# A minibinder for C-Jun-amino-terminal kinase-interacting protein 1

The target is the PID domain of human C-Jun-amino-terminal kinase-interacting protein 1.

Target sequence: SDWVDQFRVKFLGSVQVPYHKGNDVLCAAMQKIATTRRLTVHFNPPSSCVLEISVRGVKIGVKADDSQEAKGNKCSHFFQLKNISFCGYHPKNNKYFGFITKHPADHRFACHVFVSEDSTKALAESVGRAFQQFYKQFVE

Starting binder sequence: MTILEAYERKLRKAGEMFLELLGEAFGRAGGMSREEFEREVETIQEAYAMALQQILDSYLARLRAAQ

Predicted structure:
Amino acid sequence: SDWVDQFRVKFLGSVQVPYHKGNDVLCAAMQKIATTRRLTVHFNPPSSCVLEISVRGVKIGVKADDSQEAKGNKCSHFFQLKNISFCGYHPKNNKYFGFITKHPADHRFACHVFVSEDSTKALAESVGRAFQQFYKQFVE
Amino acid sequence: MTILEAYERKLRKAGEMFLELLGEAFGRAGGMSREEFEREVETIQEAYAMALQQILDSYLARLRAAQ
């Protein structure tokens, strides 16, 4: 399939995590990032971005900071599905979404955390569909 | 405000909030297990370390931009 879904969110940050999957891992990362942002709220506003979901992976279109040289430029990053090991939204606040990636060269894992003004259930479902279609290619 | 003064203010505000977060956790300690309390304190400590790193990185970036 050639579908692409897009979701407008704010990027809250990324943190190294000890395991490649699990709701506990995801929730702990979200709590750490939320707490870090309480410590820096006056100095580090969240970046607006667009998440693009497809069978190829997750693309993050993050605007550059407020520097004049970077104003208007779009910063982006792309994670192939093979390097995304887990995703979900927070069970007690579904406006928080995250996914865990594995560094290709080692066992380091990072959780990337986002927030939306709306529920992120549709976002999580889109990533779930991408995983299902991706892994169908390897069922032999 | 100078780049250095802004950095020092951010460190001071982060330290003040860190102590406030710890105080809140200590105030809830009687209502949670030892493991839950230790986990909450560890989260606050790790978040503080991340915040300090972000504040330092911002300072260094501003110094480089001023050259």

Every structure and binding effect described here is a computed prediction, not a measurement.

## Around the target's Phe43 loop

The first design carries Q54I. Gln54, on the binder's second helix, hydrogen-bonds to target Asn44. Judged against the starting sequence, Q54I is predicted to improve binding.

Ile54 gives up that hydrogen bond and only grazes target Thr36, Phe43 and Asn44. Such light contacts do not explain the gain, though they suggest that glutamine's bond is worth little on its own. This design becomes the parent sequence, the best so far and the base for further swaps.

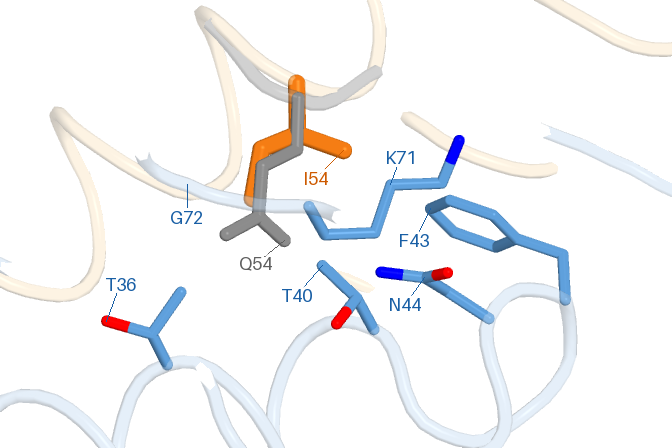
Q54I near target Thr36, Thr40, Phe43 and Asn44, with the old side chain in gray, the new one in orange and target residues in blue. Only one of the repeated predictions is pictured each time, with dashes for its possible hydrogen bonds; the text counts only contacts that most of the models share.

Next comes K10N+I54E. Lys10, on the binder's first helix, rests against target Phe43, which binder Ile54 also brushes. With K10N+I54E, the modelled complex seems more tightly bound.

Asn10 keeps the Phe43 contact and also touches and hydrogen-bonds to target His42. Glu54 forms a salt bridge with target Arg37 and a hydrogen bond to Asn44. Elsewhere, binder Met50 reaches target Ile33, while binder Glu24 and Tyr48 let go of target Arg38 and Leu39, respectively. The new charge pair is a plausible source of the gain, but this design cannot separate the swaps. Both are carried forward.

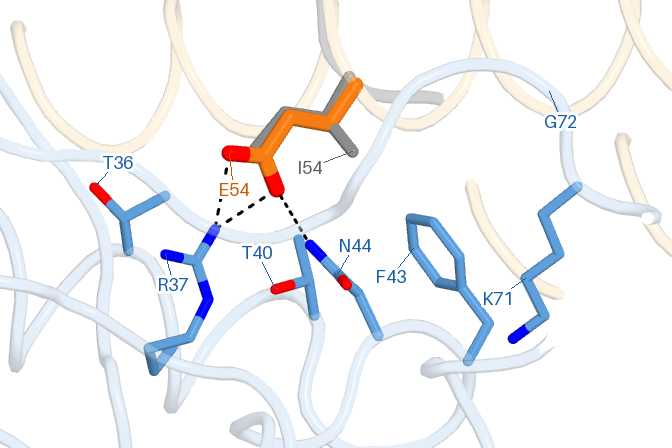
I54E beside target Arg37, Thr40, Phe43 and Asn44.

I55T+Y59H+R62K moves along the binder's second helix. Ile55 lies against target Phe43, whereas Tyr59 and Arg62 have no lasting contact with the target. With these swaps, predicted binding comes out slightly stronger than for the parent sequence.

Thr55 still meets Phe43, and His59 and Lys62 remain unengaged. Binder Tyr48 regains target Leu39, and binder Glu54 adds a hydrogen bond to target Thr40. The helix may settle a little better, though no single swap can take the credit. All three join the parent sequence.

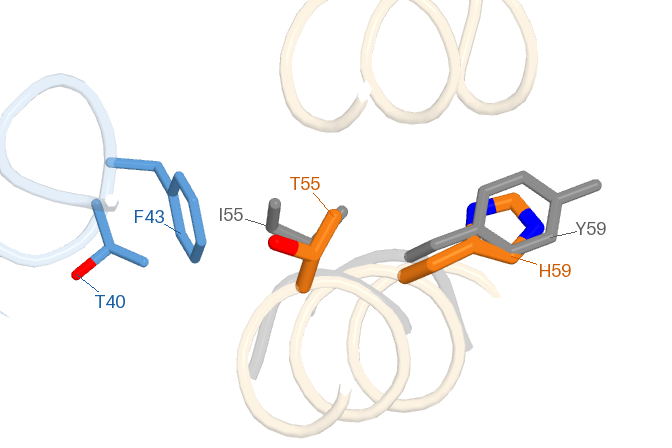
I55T and Y59H, shown with target Thr40 and Phe43.

## Facing the target helix at Leu39

In M17F+E46D, the binder residues replaced are Met17, which sits against target Leu39, and Glu46, which lies along target Lys32. Judged against the parent sequence, the pair confers greatly diminished predicted binding.

Phe17 keeps Leu39 and adds target His42, while Asp46 still touches Lys32. Binder Asn10's hydrogen bond to His42 gives way to one involving the backbone, and binder Glu24 and Met50 pick up target Arg38 and Val15, respectively. These contacts do not account for so large a loss. A rigid ring may fit less well than flexible methionine, or aspartate may be too short to pair well with the lysine. Neither swap is kept.

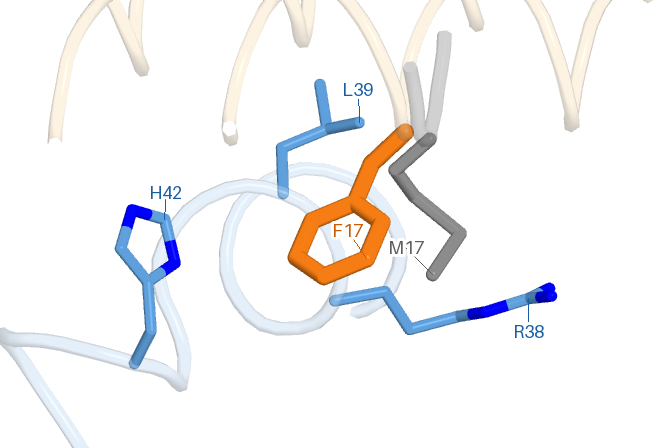
M17F next to target Arg38, Leu39 and His42.

L21D+A51V alters both binder helices. Leu21, on the first, skims target Thr35, Arg38 and Leu39, and Ala51, on the second, nestles against Leu39. With L21D+A51V, the computed complex seems far more loosely bound.

The binder cannot be placed reliably, so there are no new contacts to interpret. Aspartate may pay a cost for shedding water beside a nonpolar side chain, and valine may crowd a space that suits alanine. The parent sequence stands.

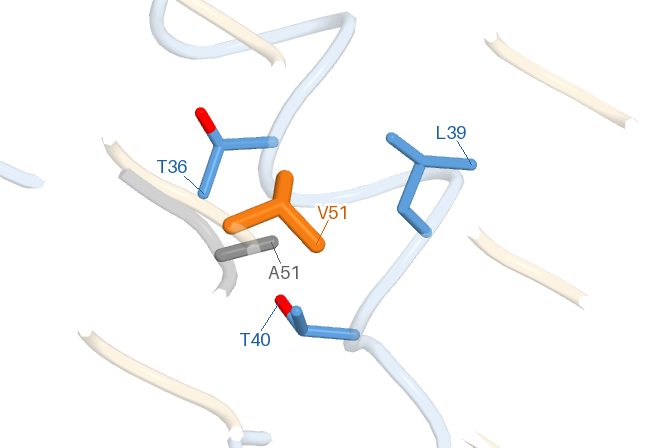
A51V among target Thr36, Leu39 and Thr40.

L21I changes only binder Leu21, with its glancing contact on target Thr35, Arg38 and Leu39. With L21I, predicted binding comes out stronger than for the parent sequence.

Ile21 sits firmly against those same residues, and binder Glu24 recovers its salt bridge with target Arg38. Leucine and isoleucine have the same atoms, but isoleucine branches closer to the backbone, so the gain probably reflects a better match of shape. The swap is carried forward.

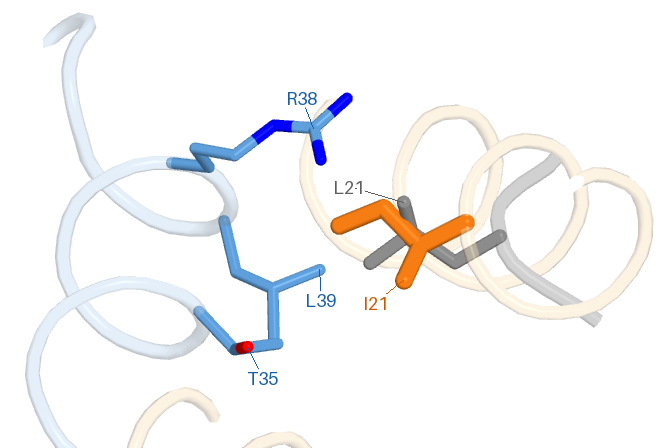
L21I facing target Thr35, Arg38 and Leu39.

## Between target His42 and Ile33

K13Q+E24W+E54M replaces three charged binder residues. Lys13 leans on target His42, and Glu24 pairs with target Arg38. Glu54 pairs with target Arg37 and hydrogen-bonds to Thr40 and Asn44. Compared with the parent sequence, this design is predicted to bind much more weakly.

Gln13 keeps His42 and adds a hydrogen bond to it, but Trp24 finds no stable partner. Met54 lies against target Thr40, Phe43 and Asn44 without glutamate's polar bonds. Binder Ile21 and Met50 also slip off target Leu39 and Ile33, respectively, although binder Ala47 gains contacts. Losing the salt bridges to the arginines is the likeliest cause, and the design is set aside.

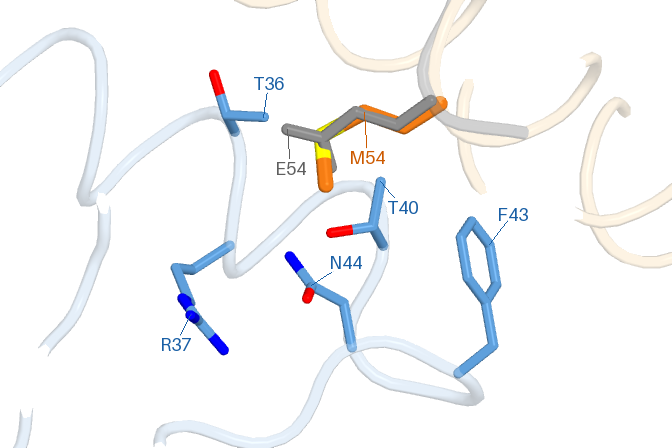
E54M with target Arg37, Thr40, Phe43 and Asn44.

K13M+M50I+S58Y swaps binder Lys13, at target His42; binder Met50, at target Ile33 and Thr36; and binder Ser58, at target Phe43. With these swaps, the modelled complex seems more loosely bound.

Met13 and Tyr58 keep their predecessors' partners, while Ile50 holds Thr36 but trades Ile33 for target Lys32. Binder Glu46 and Ala47 lose their packing against Lys32 and Thr36, respectively, and binder Glu54 loses its bond to target Thr40. One reading is that the new shapes nudge the second helix out of position. None of the swaps is retained.

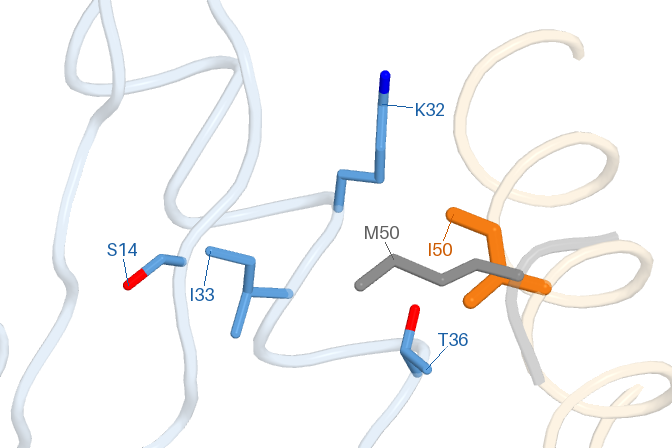
M50I near target Ser14, Lys32, Ile33 and Thr36.

E54Q turns an acid into an amide of nearly the same size. Binder Glu54 is salt-bridged to target Arg37 and hydrogen-bonded to Thr40 and Asn44. With E54Q, computed binding comes out far weaker than for the parent sequence.

Gln54 retains only the Asn44 bond, and binder Met50 shifts from target Ile33 and Thr36 to Lys32. Because this swap is made alone and hardly alters shape, it points to the negative charge and its bonding network as the reason glutamate suits this site. Glu54 stays.

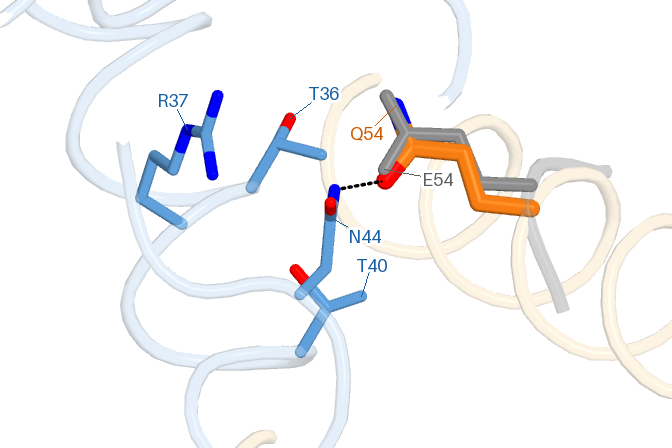
E54Q beside target Thr36, Arg37, Thr40 and Asn44.

## Across from target Thr35 and Thr36

K13G+A47E+E54M involves binder Ala47, which lies against target Thr35 and Thr36. It also replaces binder Lys13, at target His42, and binder Glu54, bonded to target Arg37, Thr40 and Asn44. Judged against the parent sequence, the combination sharply reduces predicted binding.

No dependable arrangement of the complex emerges. Removing Glu54 could be enough to explain the loss, but glutamate may also be too large at position 47, and glycine tends to destabilize helices. The parent sequence is unchanged.

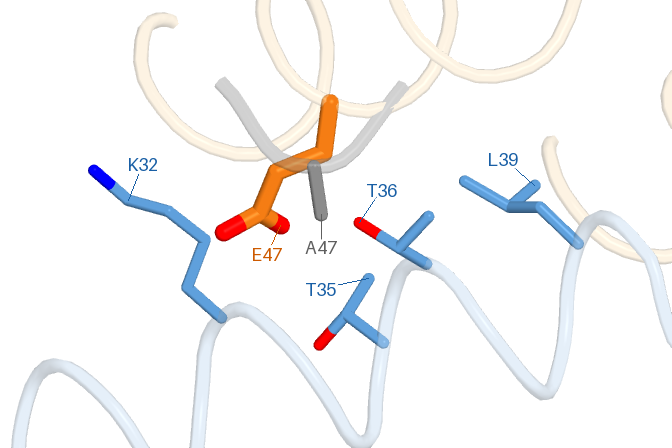
A47E opposite target Lys32, Thr35, Thr36 and Leu39.

The next design is N10E+F18M+A47Y. In the parent sequence, Asn10 contacts target Phe43, Phe18 just reaches target Leu39, and Ala47 meets target Thr35 and Thr36. With these swaps, the predicted complex seems much more loosely bound.

The binder's placement is again too uncertain to read. Tyrosine may not fit where alanine's methyl group meets the target helix, though either first-helix swap could contribute. All three are dropped.

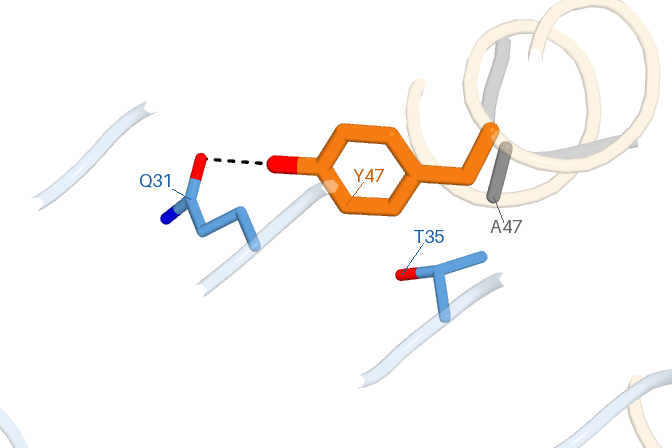
A47Y near target Gln31 and Thr35, with the old binder laid onto the new pose.

A47H+T55L changes binder Ala47, against target Thr35 and Thr36, together with binder Thr55, against target Phe43. With this pair, predicted binding comes out far weaker than for the parent sequence.

There is no trustworthy structure to inspect, and the design is not kept. Position 55 has already accommodated isoleucine, so suspicion falls more on histidine. Every larger residue tried at 47 accompanies a large loss, which suggests tight clearance, although none is tested alone.

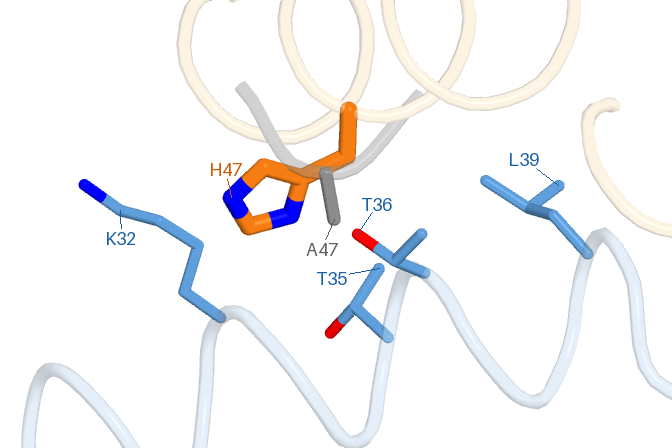
A47H facing target Lys32, Thr35, Thr36 and Leu39.

## From target Arg38 to His42

I21D+T55M replaces binder Ile21, seated on target Thr35, Arg38 and Leu39, and binder Thr55, at target Phe43. Relative to the parent sequence, these swaps are expected to weaken binding greatly.

The complex has no well-defined modelled geometry. Both designs containing Asp21 fare poorly, consistent with a need for nonpolar packing there despite the nearby arginine. Each includes another swap, however, so this remains an inference. The parent sequence keeps Ile21 and Thr55.

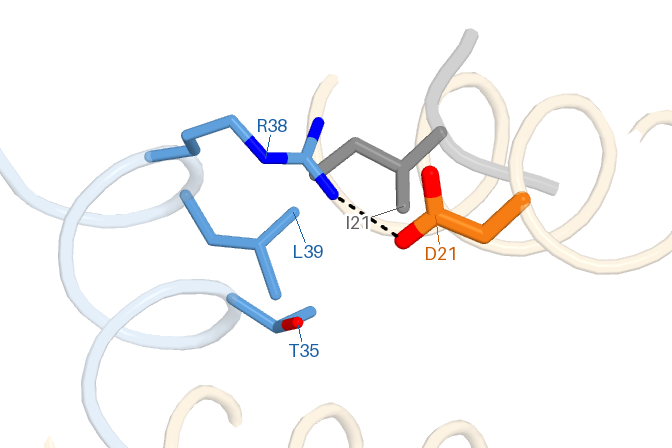
I21D beside target Thr35, Arg38 and Leu39.

K13F puts an aromatic ring in place of binder Lys13, which rests on target His42. With K13F, the modelled complex seems about as tightly bound as before.

Phe13 touches target Leu39, Val41 and His42, and new contacts appear elsewhere, including binder Arg9 with His42. However, binder Ile21 loses Leu39 and binder Glu54 loses its bond to target Thr40. The gains and losses may cancel, so a broader contact need not mean a better design. Lys13 stays.

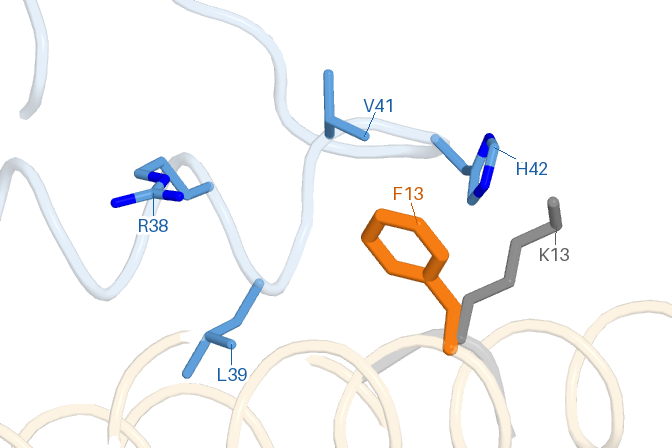
K13F with target Arg38, Leu39, Val41 and His42.

## The interface as a whole

The best design of the series is the one produced by L21I. It differs from the start by K10N+L21I+Q54E+I55T+Y59H+R62K, has a confidently modelled interface and is predicted to bind far better.

Final binder sequence: MTILEAYERNLRKAGEMFLEILGEAFGRAGGMSREEFEREVETIQEAYAMALQETLDSHLAKLRAAQ

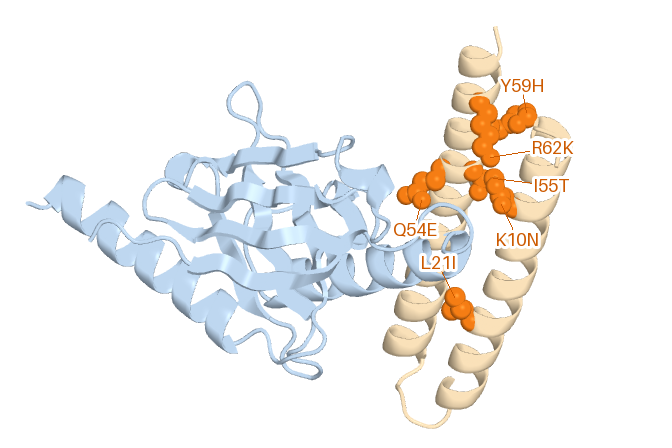
The whole final complex, with the target in pale blue, the binder in pale orange and side chains that differ from the start as orange spheres.

The predictions favor a binder that fits closely along the target helix and offers acids to its basic residues. The clearest preferences are glutamate at binder position 54, engaging target Arg37, Thr40 and Asn44, and isoleucine at 21, against target Thr35, Arg38 and Leu39. Binder Glu24 and Glu46 pair with target Arg38 and Lys32, respectively, though neither is tested alone.

Nonpolar packing fills the middle: binder Met17, Tyr48 and Ala51 surround target Leu39, binder Met50 covers target Ile33 and Thr36, and binder Ala47 meets target Thr35 and Thr36. At the target's His42 and Phe43 loop, binder Asn10, Lys13, Thr55 and Ser58 complete the interface, with position 13 accepting lysine or phenylalanine about equally.

The predictions argue most directly against removing the charge at binder position 54. With less certainty, since these swaps come in combinations, they also disfavor aspartate at 21 and larger side chains in place of the alanines at 47 and 51.